The target was the type II secretion system protein GspG C-terminal domain-containing protein from a Methylobacteriaceae bacterium: MVRPAGAVAAAGLLALVSFRAPCALAQGLRDVPSSDVARDRDSHLTAIARTALPIIASLARYRAEHGRCPTLQDRAEFAALLPPGTRIGIPLQDGFELTQGEPAPWMYEASAQNPAQCSLSKKLGWDPDLVYKLDGASAHWFFSPGDGEDDRRVVLDP

The starting design was a 90-residue minibinder: MSVVELLIELAKSSLLSEENKEKLVRKIKKADEKGADPSDWQKLKKDLFQDDNGNIVYKELRDRLLQAKTPEEIKEVLKEAIEVFREENQ

Predicted complex (target, then binder):
Amino acid sequence: MVRPAGAVAAAGLLALVSFRAPCALAQGLRDVPSSDVARDRDSHLTAIARTALPIIASLARYRAEHGRCPTLQDRAEFAALLPPGTRIGIPLQDGFELTQGEPAPWMYEASAQNPAQCSLSKKLGWDPDLVYKLDGASAHWFFSPGDGEDDRRVVLDP
Amino acid sequence: MSVVELLIELAKSSLLSEENKEKLVRKIKKADEKGADPSDWQKLKKDLFQDDNGNIVYKELRDRLLQAKTPEEIKEVLKEAIEVFREENQ
Repeated sequence: MVRPAGAVAAAGLLALVSFRAPCALAQGLRDVPSSDVARDRDSHLTAIARTALPIIASLARYRAEHGRCPTLQDRAEFAALLPPGTRIGIPLQDGFELTQGEPAPWMYEASAQNPAQCSLSKKLGWDPDLVYKLDGASAHWFFSPGDGEDDRRVVLDP
Repeated sequence: MSVVELLIELAKSSLLSEENKEKLVRKIKKADEKGADPSDWQKLKKDLFQDDNGNIVYKELRDRLLQAKTPEEIKEVLKEAIEVFREENQ
């Protein structure tokens, strides 16, 4: 039985490496180590991340219209895009809160150095955060332990 | 007292568990030793006004501290916060 790797002719593009298991000999690209990409097994982080989805949609719309993340000066314009029931907090030096009435709101932060970079974070406890990071076209979830250890990328499907 | 000394005093007077107070004091001392940037200091200021579950507490004092721009403004808020913390968290 021969499957033409006609998909193979397309590229030797190992860049699309979430291909088929039979092509385990694809070299030149490495999967992200499993320790760097954690799956949320009990859906706890996924459930928390889902509460951010309406805010993420508003942020995506802002970025599509302006080609950059909102800054503190853009606060009022960004507020107009927020979903019903979400309120924007006072401007702090590094960002602002986005609250739906909870005692641990989402925190929005923009990079002062790079307009393509911004994040949303939510406390999971005193130290740890769940963080959504945007960097241009890149969007990823992280678990931030908050204790001096490195942030860890987490695969969430909220 | 310096801003750093006031931050340490506030951490010791906080409502955090003894474990989290010790962690916070260590974080403040480490930031001072390394010459941490302003964003690192903002995170530490936020840590002072959260309970062990990460819920915001003393929000008016917190927001005043996070908006303060000069050392004099920062010290004034910290001194007030220390008095409040000592009265409420003894």

The site was made mostly of target loops. On one side, the target's W126 was surrounded by binder residues L16, N20, K23, L24, D47 and D52, while the neighboring target residue D127 paired with the binder's K23 and K27. In the middle, the binder's N55 and I56 lay along the target's P103 and P105. On the other side, binder helices 3 and 4 met the target stretch from I90 to E97, which offered both hydrophobic and acidic side chains.

All structures and binding effects described here were computed predictions, and none was measured. Each variant was made from the best design so far, called the parent, and compared with it. Mutations always refer to the binder.

L24V+K27H sharply reduced predicted binding. In the parent, L24 packed against the target's W126, and K27 in the same helix formed a salt bridge with target D127 and a hydrogen bond to the backbone of target G146. The variant could not be placed on the target with confidence, so its contacts were unknown. Valine is shorter than leucine, and histidine is shorter than lysine and usually neutral, so either mutation could have loosened helix 2 from the site. Neither was kept.

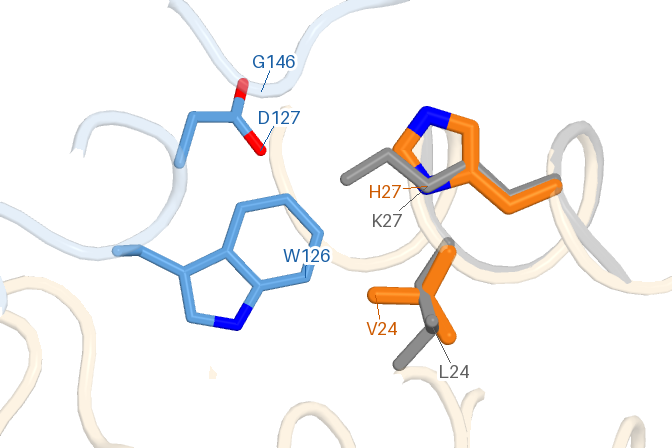
L24V+K27H laid onto the parent's pose near target W126, D127 and G146, with old side chains in gray, new ones in orange and target residues in blue. Only one of the repeated predictions is pictured each time, with dashes for its possible hydrogen bonds; the description keeps to bonds found in a majority of the models.

K23F+D63P was predicted to be very harmful, and it too yielded no reliable model of the complex. K23 had done two jobs, packing on target W126 and pairing its charged tip with target D127. Phenylalanine could in principle do the first but not the second. D63 had rested on target I90 from within helix 4, where a proline would be expected to disturb the backbone hydrogen bonds. With two plausible causes and no structure to separate them, the blame could not be assigned. The starting design remained the parent.

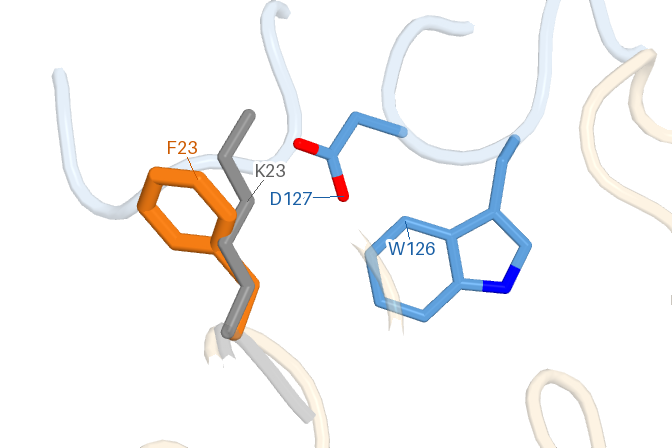
K23F laid onto the parent's pose, beside target W126 and D127.

With Q42E+D47N, predicted binding improved. Q42, in helix 3, had only packed on the target's Q93. E42 packed on both L92 and Q93 and made a hydrogen bond to the Q93 backbone, an interaction that suits a carboxylate, which is a strong acceptor. N47 kept the same packing and backbone hydrogen bond with target W126 that D47 had made.

The surroundings changed as well. Binder S39 gained a hydrogen bond to target D94, and binder L66 reached target I90. Meanwhile, binder K46 lost its salt bridges with target D94 and E109, and binder Q50 eased away from target K123. An interface can thus give up salt bridges and still come out ahead. The new contacts pointed toward position 42, although this pair alone could not establish that. Both mutations were carried forward.

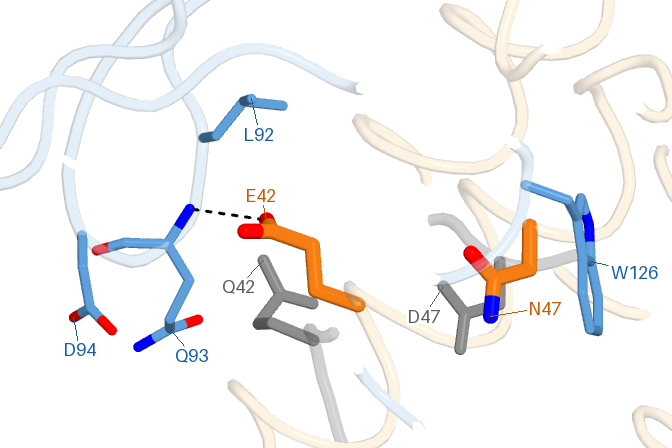
Q42E+D47N with target L92, Q93, D94 and W126.

K43R left predicted binding unchanged. Although position 43 sat next to E42 in helix 3, neither lysine nor arginine made a lasting contact with the target. The exchange preserved the positive charge and apparently gave the larger head group nothing to hold. The parent kept K43.

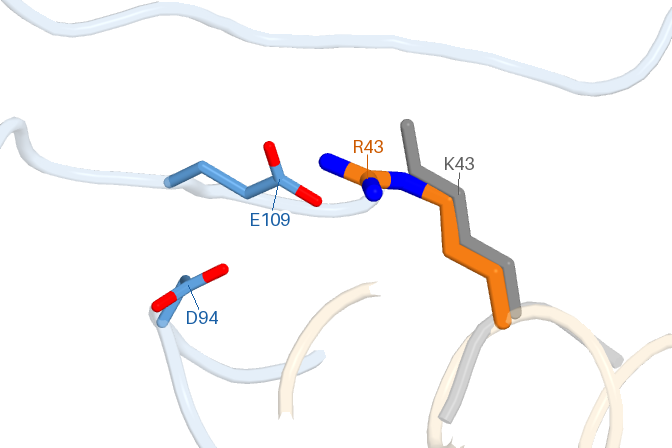
K43R with target D94 and E109.

K27R was predicted to be helpful. In the parent, K27 formed a salt bridge with target D127. R27 retained that bridge and also packed on target W126. Arginine ends in a flat, positively charged guanidinium group, well suited to lying against an aromatic ring while pairing with a carboxylate, and this double role probably explained the gain. The same lysine-to-arginine exchange had done nothing at position 43, where it found no partner. K27R joined Q42E and D47N in the new parent.

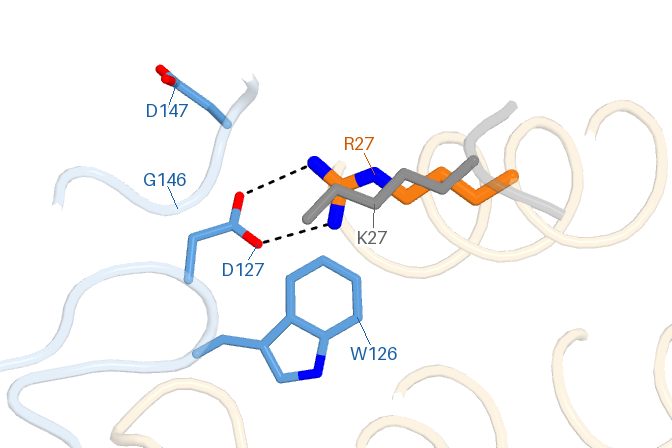
K27R with target W126, D127, G146 and D147.

For K43R+Q50T, predicted binding was about the same as the parent's. K43 had only grazed target G146, and R43 again found no stable partner. Q50, in the loop after helix 3, had brushed target K123 and W126, whereas the shorter T50 packed on W126. The binder also shifted its position on the target. An added contact, even with the much-contacted tryptophan, did not amount to a net gain, and the pair was set aside.

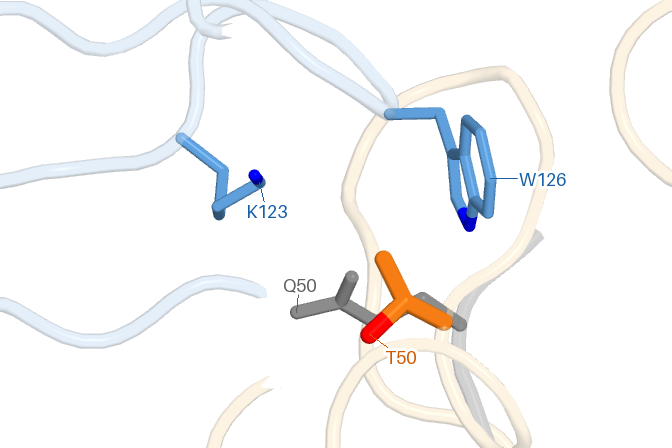
Q50T with target K123 and W126.

A large drop in predicted binding came with L16M+P38R. M16 still packed on target W126, as L16 had. P38, near the start of helix 3, had packed on target Q93, and the much longer R38 touched Q93 while also reaching the target's V17 and S18. The binder moved, losing the hydrogen bond from S39 to target D94, the packing of E42 on target L92 and the backbone hydrogen bond from N47 to target W126. E42 also ended up near the like-charged target E109.

New contacts from binder K46 to target M107 and from binder Q50 to the backbone of target W126 evidently did not compensate. Replacing a compact, rigid proline with arginine may have displaced helix 3, but a contribution from L16M could not be excluded. Both were discarded.

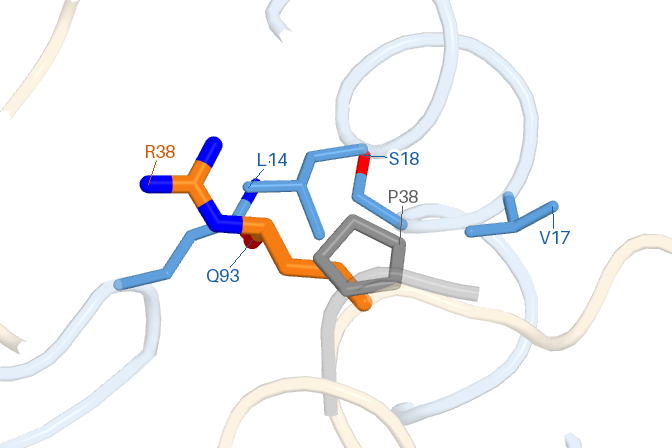
P38R with target L14, V17, S18 and Q93, the parent laid onto the variant's pose.

R27Y+D52N greatly reduced predicted binding. R27 had engaged both W126 and D127 of the target, but Y27 held on to neither. D52 had made a backbone-to-backbone hydrogen bond with W126, whereas N52 only skimmed target L124 and G125. In the shifted pose, binder L16 and L24 came off W126 and binder S39 lost target D94. Binder K43 moved in to contact target W126, D127 and G146, without rescuing the design.

Tyrosine cannot supply the charge that lysine and arginine offered D127. The result at position 52 carried a different lesson: a backbone contact may depend on the side chain, which can help set the shape of a loop. Either effect might have started the rearrangement, and the parent was retained.

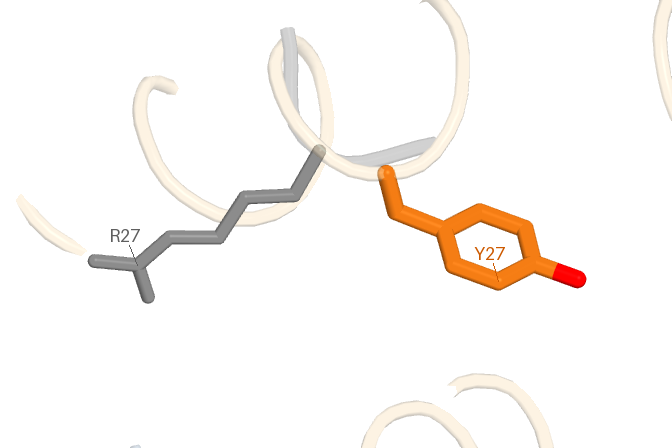
R27Y with the parent laid onto the variant's pose, and no target residue close enough to be drawn.

K43R+Q67M was predicted to be harmless. R43 once more stayed clear of steady contact. Q67, at the end of helix 4, had packed on target I90 and donated a hydrogen bond to the backbone of target P91. M67 gave up that bond and packed on both residues. Hydrophobic contact may have roughly repaid the loss of the polar one, but there was no advantage to carry forward.

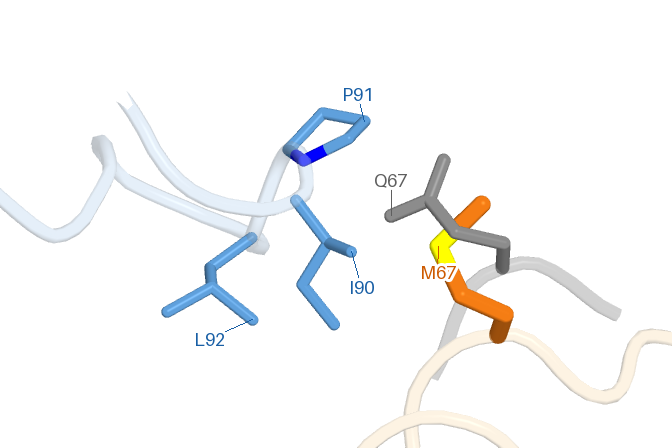
Q67M, from K43R+Q67M, with target I90, P91 and L92.

Combining Q50T+Q67M made no appreciable difference to predicted binding. Where Q50 had been marginal, T50 packed on target W126 and hydrogen-bonded to it through the binder backbone. M67 kept the contact with target I90 but lacked the bond to target P91. Each mutation had already appeared in a neutral pair, and together they were neutral again, so the parent stayed as it was.

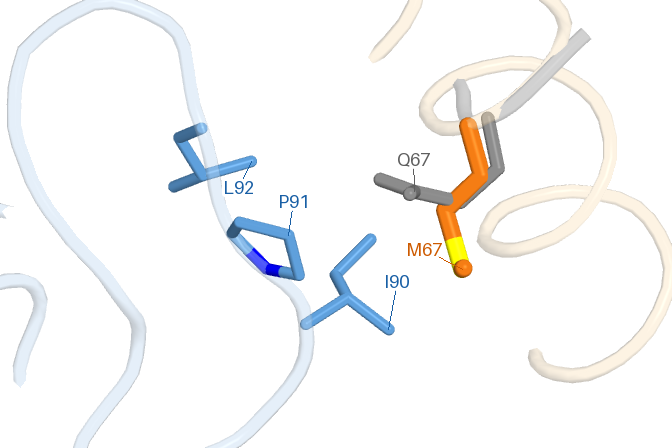
Q67M, from Q50T+Q67M, with target I90, P91 and L92.

The reversion E42Q reduced predicted binding. E42 had packed on target L92 and Q93 and accepted a hydrogen bond from the Q93 backbone, while Q42 made only a glancing contact with Q93. The pose shifted, and binder S39 lost its bond to target D94. Glutamine and glutamate are nearly the same size, so the carboxylate itself probably anchored helix 3 to this loop. Because N47 stayed in place, this variant showed that E42 mattered in its own right. The glutamate was kept.

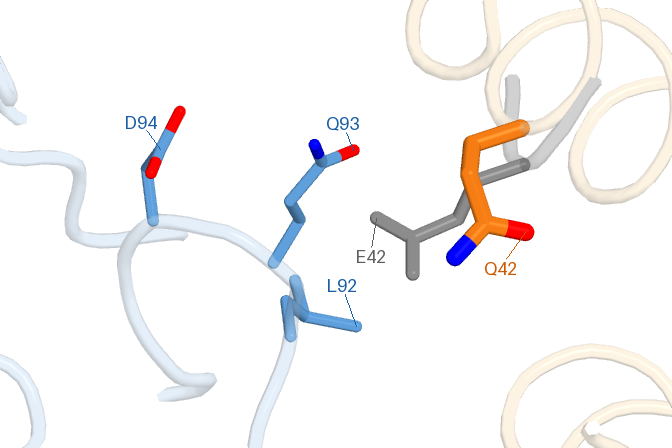
E42Q with target L92, Q93 and D94.

Predicted binding fell steeply with D63N+Q67D. N63 packed on target I90 just as D63 had. D67, however, scarcely reached I90 and lacked the hydrogen bond that Q67 had made to the backbone of target P91. The binder shifted, and its L66 lost contact with target L92. Losing the P91 bond was unlikely to be the whole explanation, since the methionine variants had tolerated that. More plausibly, a short, charged side chain was a poor match for this hydrophobic patch, though D63N may have contributed. Neither mutation was adopted.

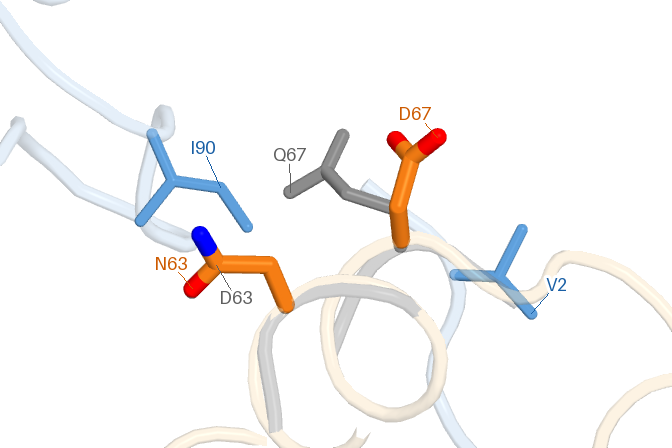
D63N+Q67D with target V2 and I90, the parent laid onto the variant's pose.

E42Y+N47D was predicted to be strongly harmful. Y42 packed on target L92 but lost both the packing and the backbone hydrogen bond that E42 had made with target Q93. D47 kept the contacts of N47 with target W126 and added a salt bridge to target K123, which binder Q50 now also touched. Elsewhere, binder S39 lost target D94 and binder Q67 left target I90. As with E42Q, removal of the glutamate came with loss of the S39 bond, making position 42 the likelier cause, and the new salt bridge did not offset the damage. The parent was unchanged.

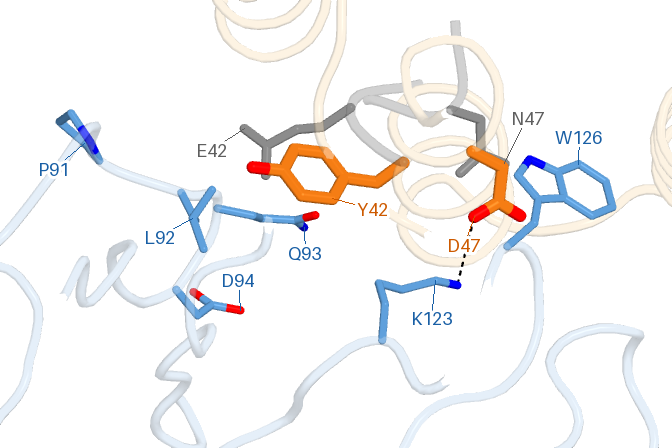
E42Y+N47D with target P91, L92, Q93, D94, K123 and W126.

On its own, Q67M left predicted binding essentially where it was. M67 packed on target I90, as Q67 had, without the hydrogen bond to target P91. This isolated what the earlier pairs had suggested: that bond was dispensable when a long, uncharged side chain still covered I90. The parent kept Q67.

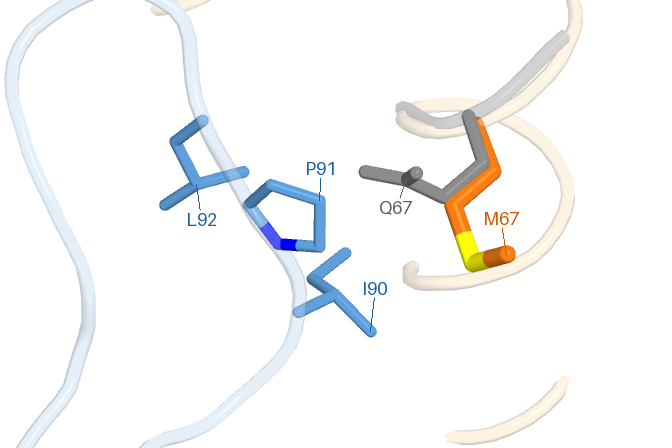
Q67M alone, with target I90, P91 and L92.

D37S was harmless in the prediction. Position 37 lay in the loop before helix 3, and neither aspartate nor serine had a persistent contact with the target. Removing a charge away from the interface had no evident effect, and the mutation was not taken up.

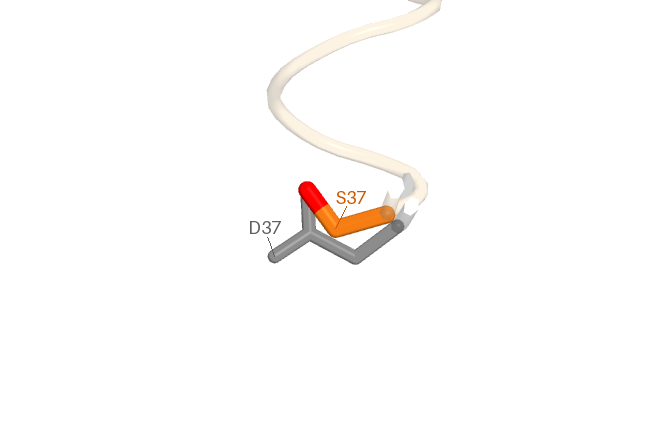
D37S, with no target residue close enough to be drawn.

K23R+R62E severely reduced predicted binding, and no trustworthy placement of the binder emerged. K23 had packed on target W126 and paired with target D127, while R62 in helix 4 had formed a salt bridge with target E97. R23 preserved the charge, but E62 reversed it and would be expected to repel E97. That made R62E the more obvious suspect, although a second arginine beside R27 might also have crowded the site. The pair was rejected.

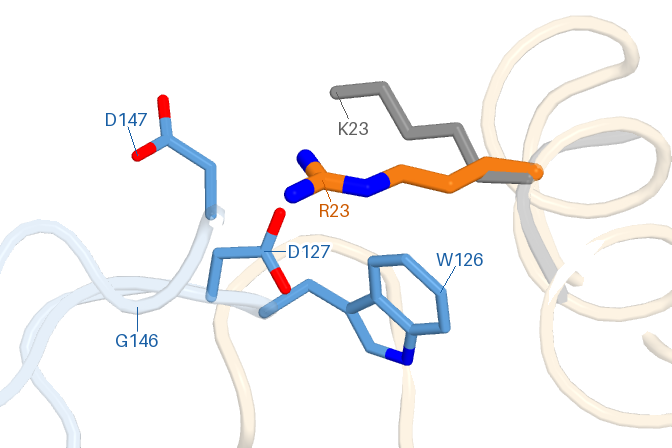
K23R laid onto the parent's pose, with target W126, D127, G146 and D147.

The best design overall carried K27R+Q42E+D47N. Its interface was modelled with confidence, and its predicted binding was improved over the start: MSVVELLIELAKSSLLSEENKEKLVRRIKKADEKGADPSDWEKLKKNLFQDDNGNIVYKELRDRLLQAKTPEEIKEVLKEAIEVFREENQ

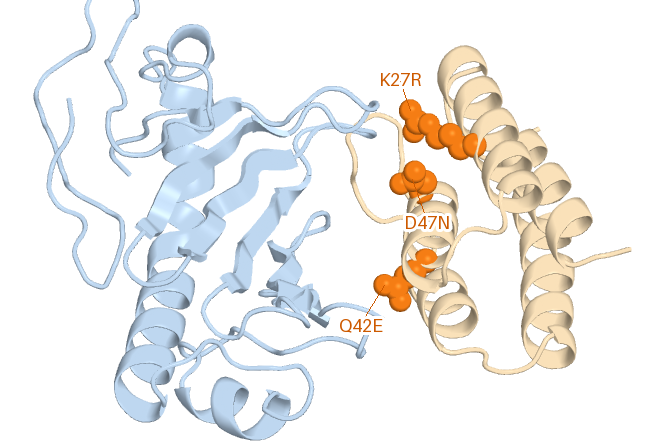
The whole final complex, with the target in pale blue, the binder in pale orange and the side chains that differ from the start as orange spheres.

The predictions favored a binder that enclosed the target's W126 while pairing with D127. Binder L16, N20, K23, L24 and R27 supplied the packing, positions 23 and 27 supplied positive charge, and the backbones of N47 and D52 supplied hydrogen bonds. Arginine was preferable to lysine at 27. At the target's L92 to D94 loop, the predictions favored glutamate at binder position 42, supported by S39 and the compact P38. Helix 4 fared best with L66 and a long, uncharged glutamine or methionine at 67 against the target's I90 to L92 patch, and with R62 facing target E97. Binder N55 and I56 lay along target P103 and P105 but were never varied, and the value of D47N alone remained unknown.

The changes tried at binder positions 37, 43 and 50 made little difference. The clearest thing to avoid was replacing E42. Other warnings came only from paired mutations and were less certain: removing the positive charge at 23 or 27, shortening L24, altering D52, placing a bulky residue at 38 or a proline in helix 4, and putting an acidic residue at 62 or 67.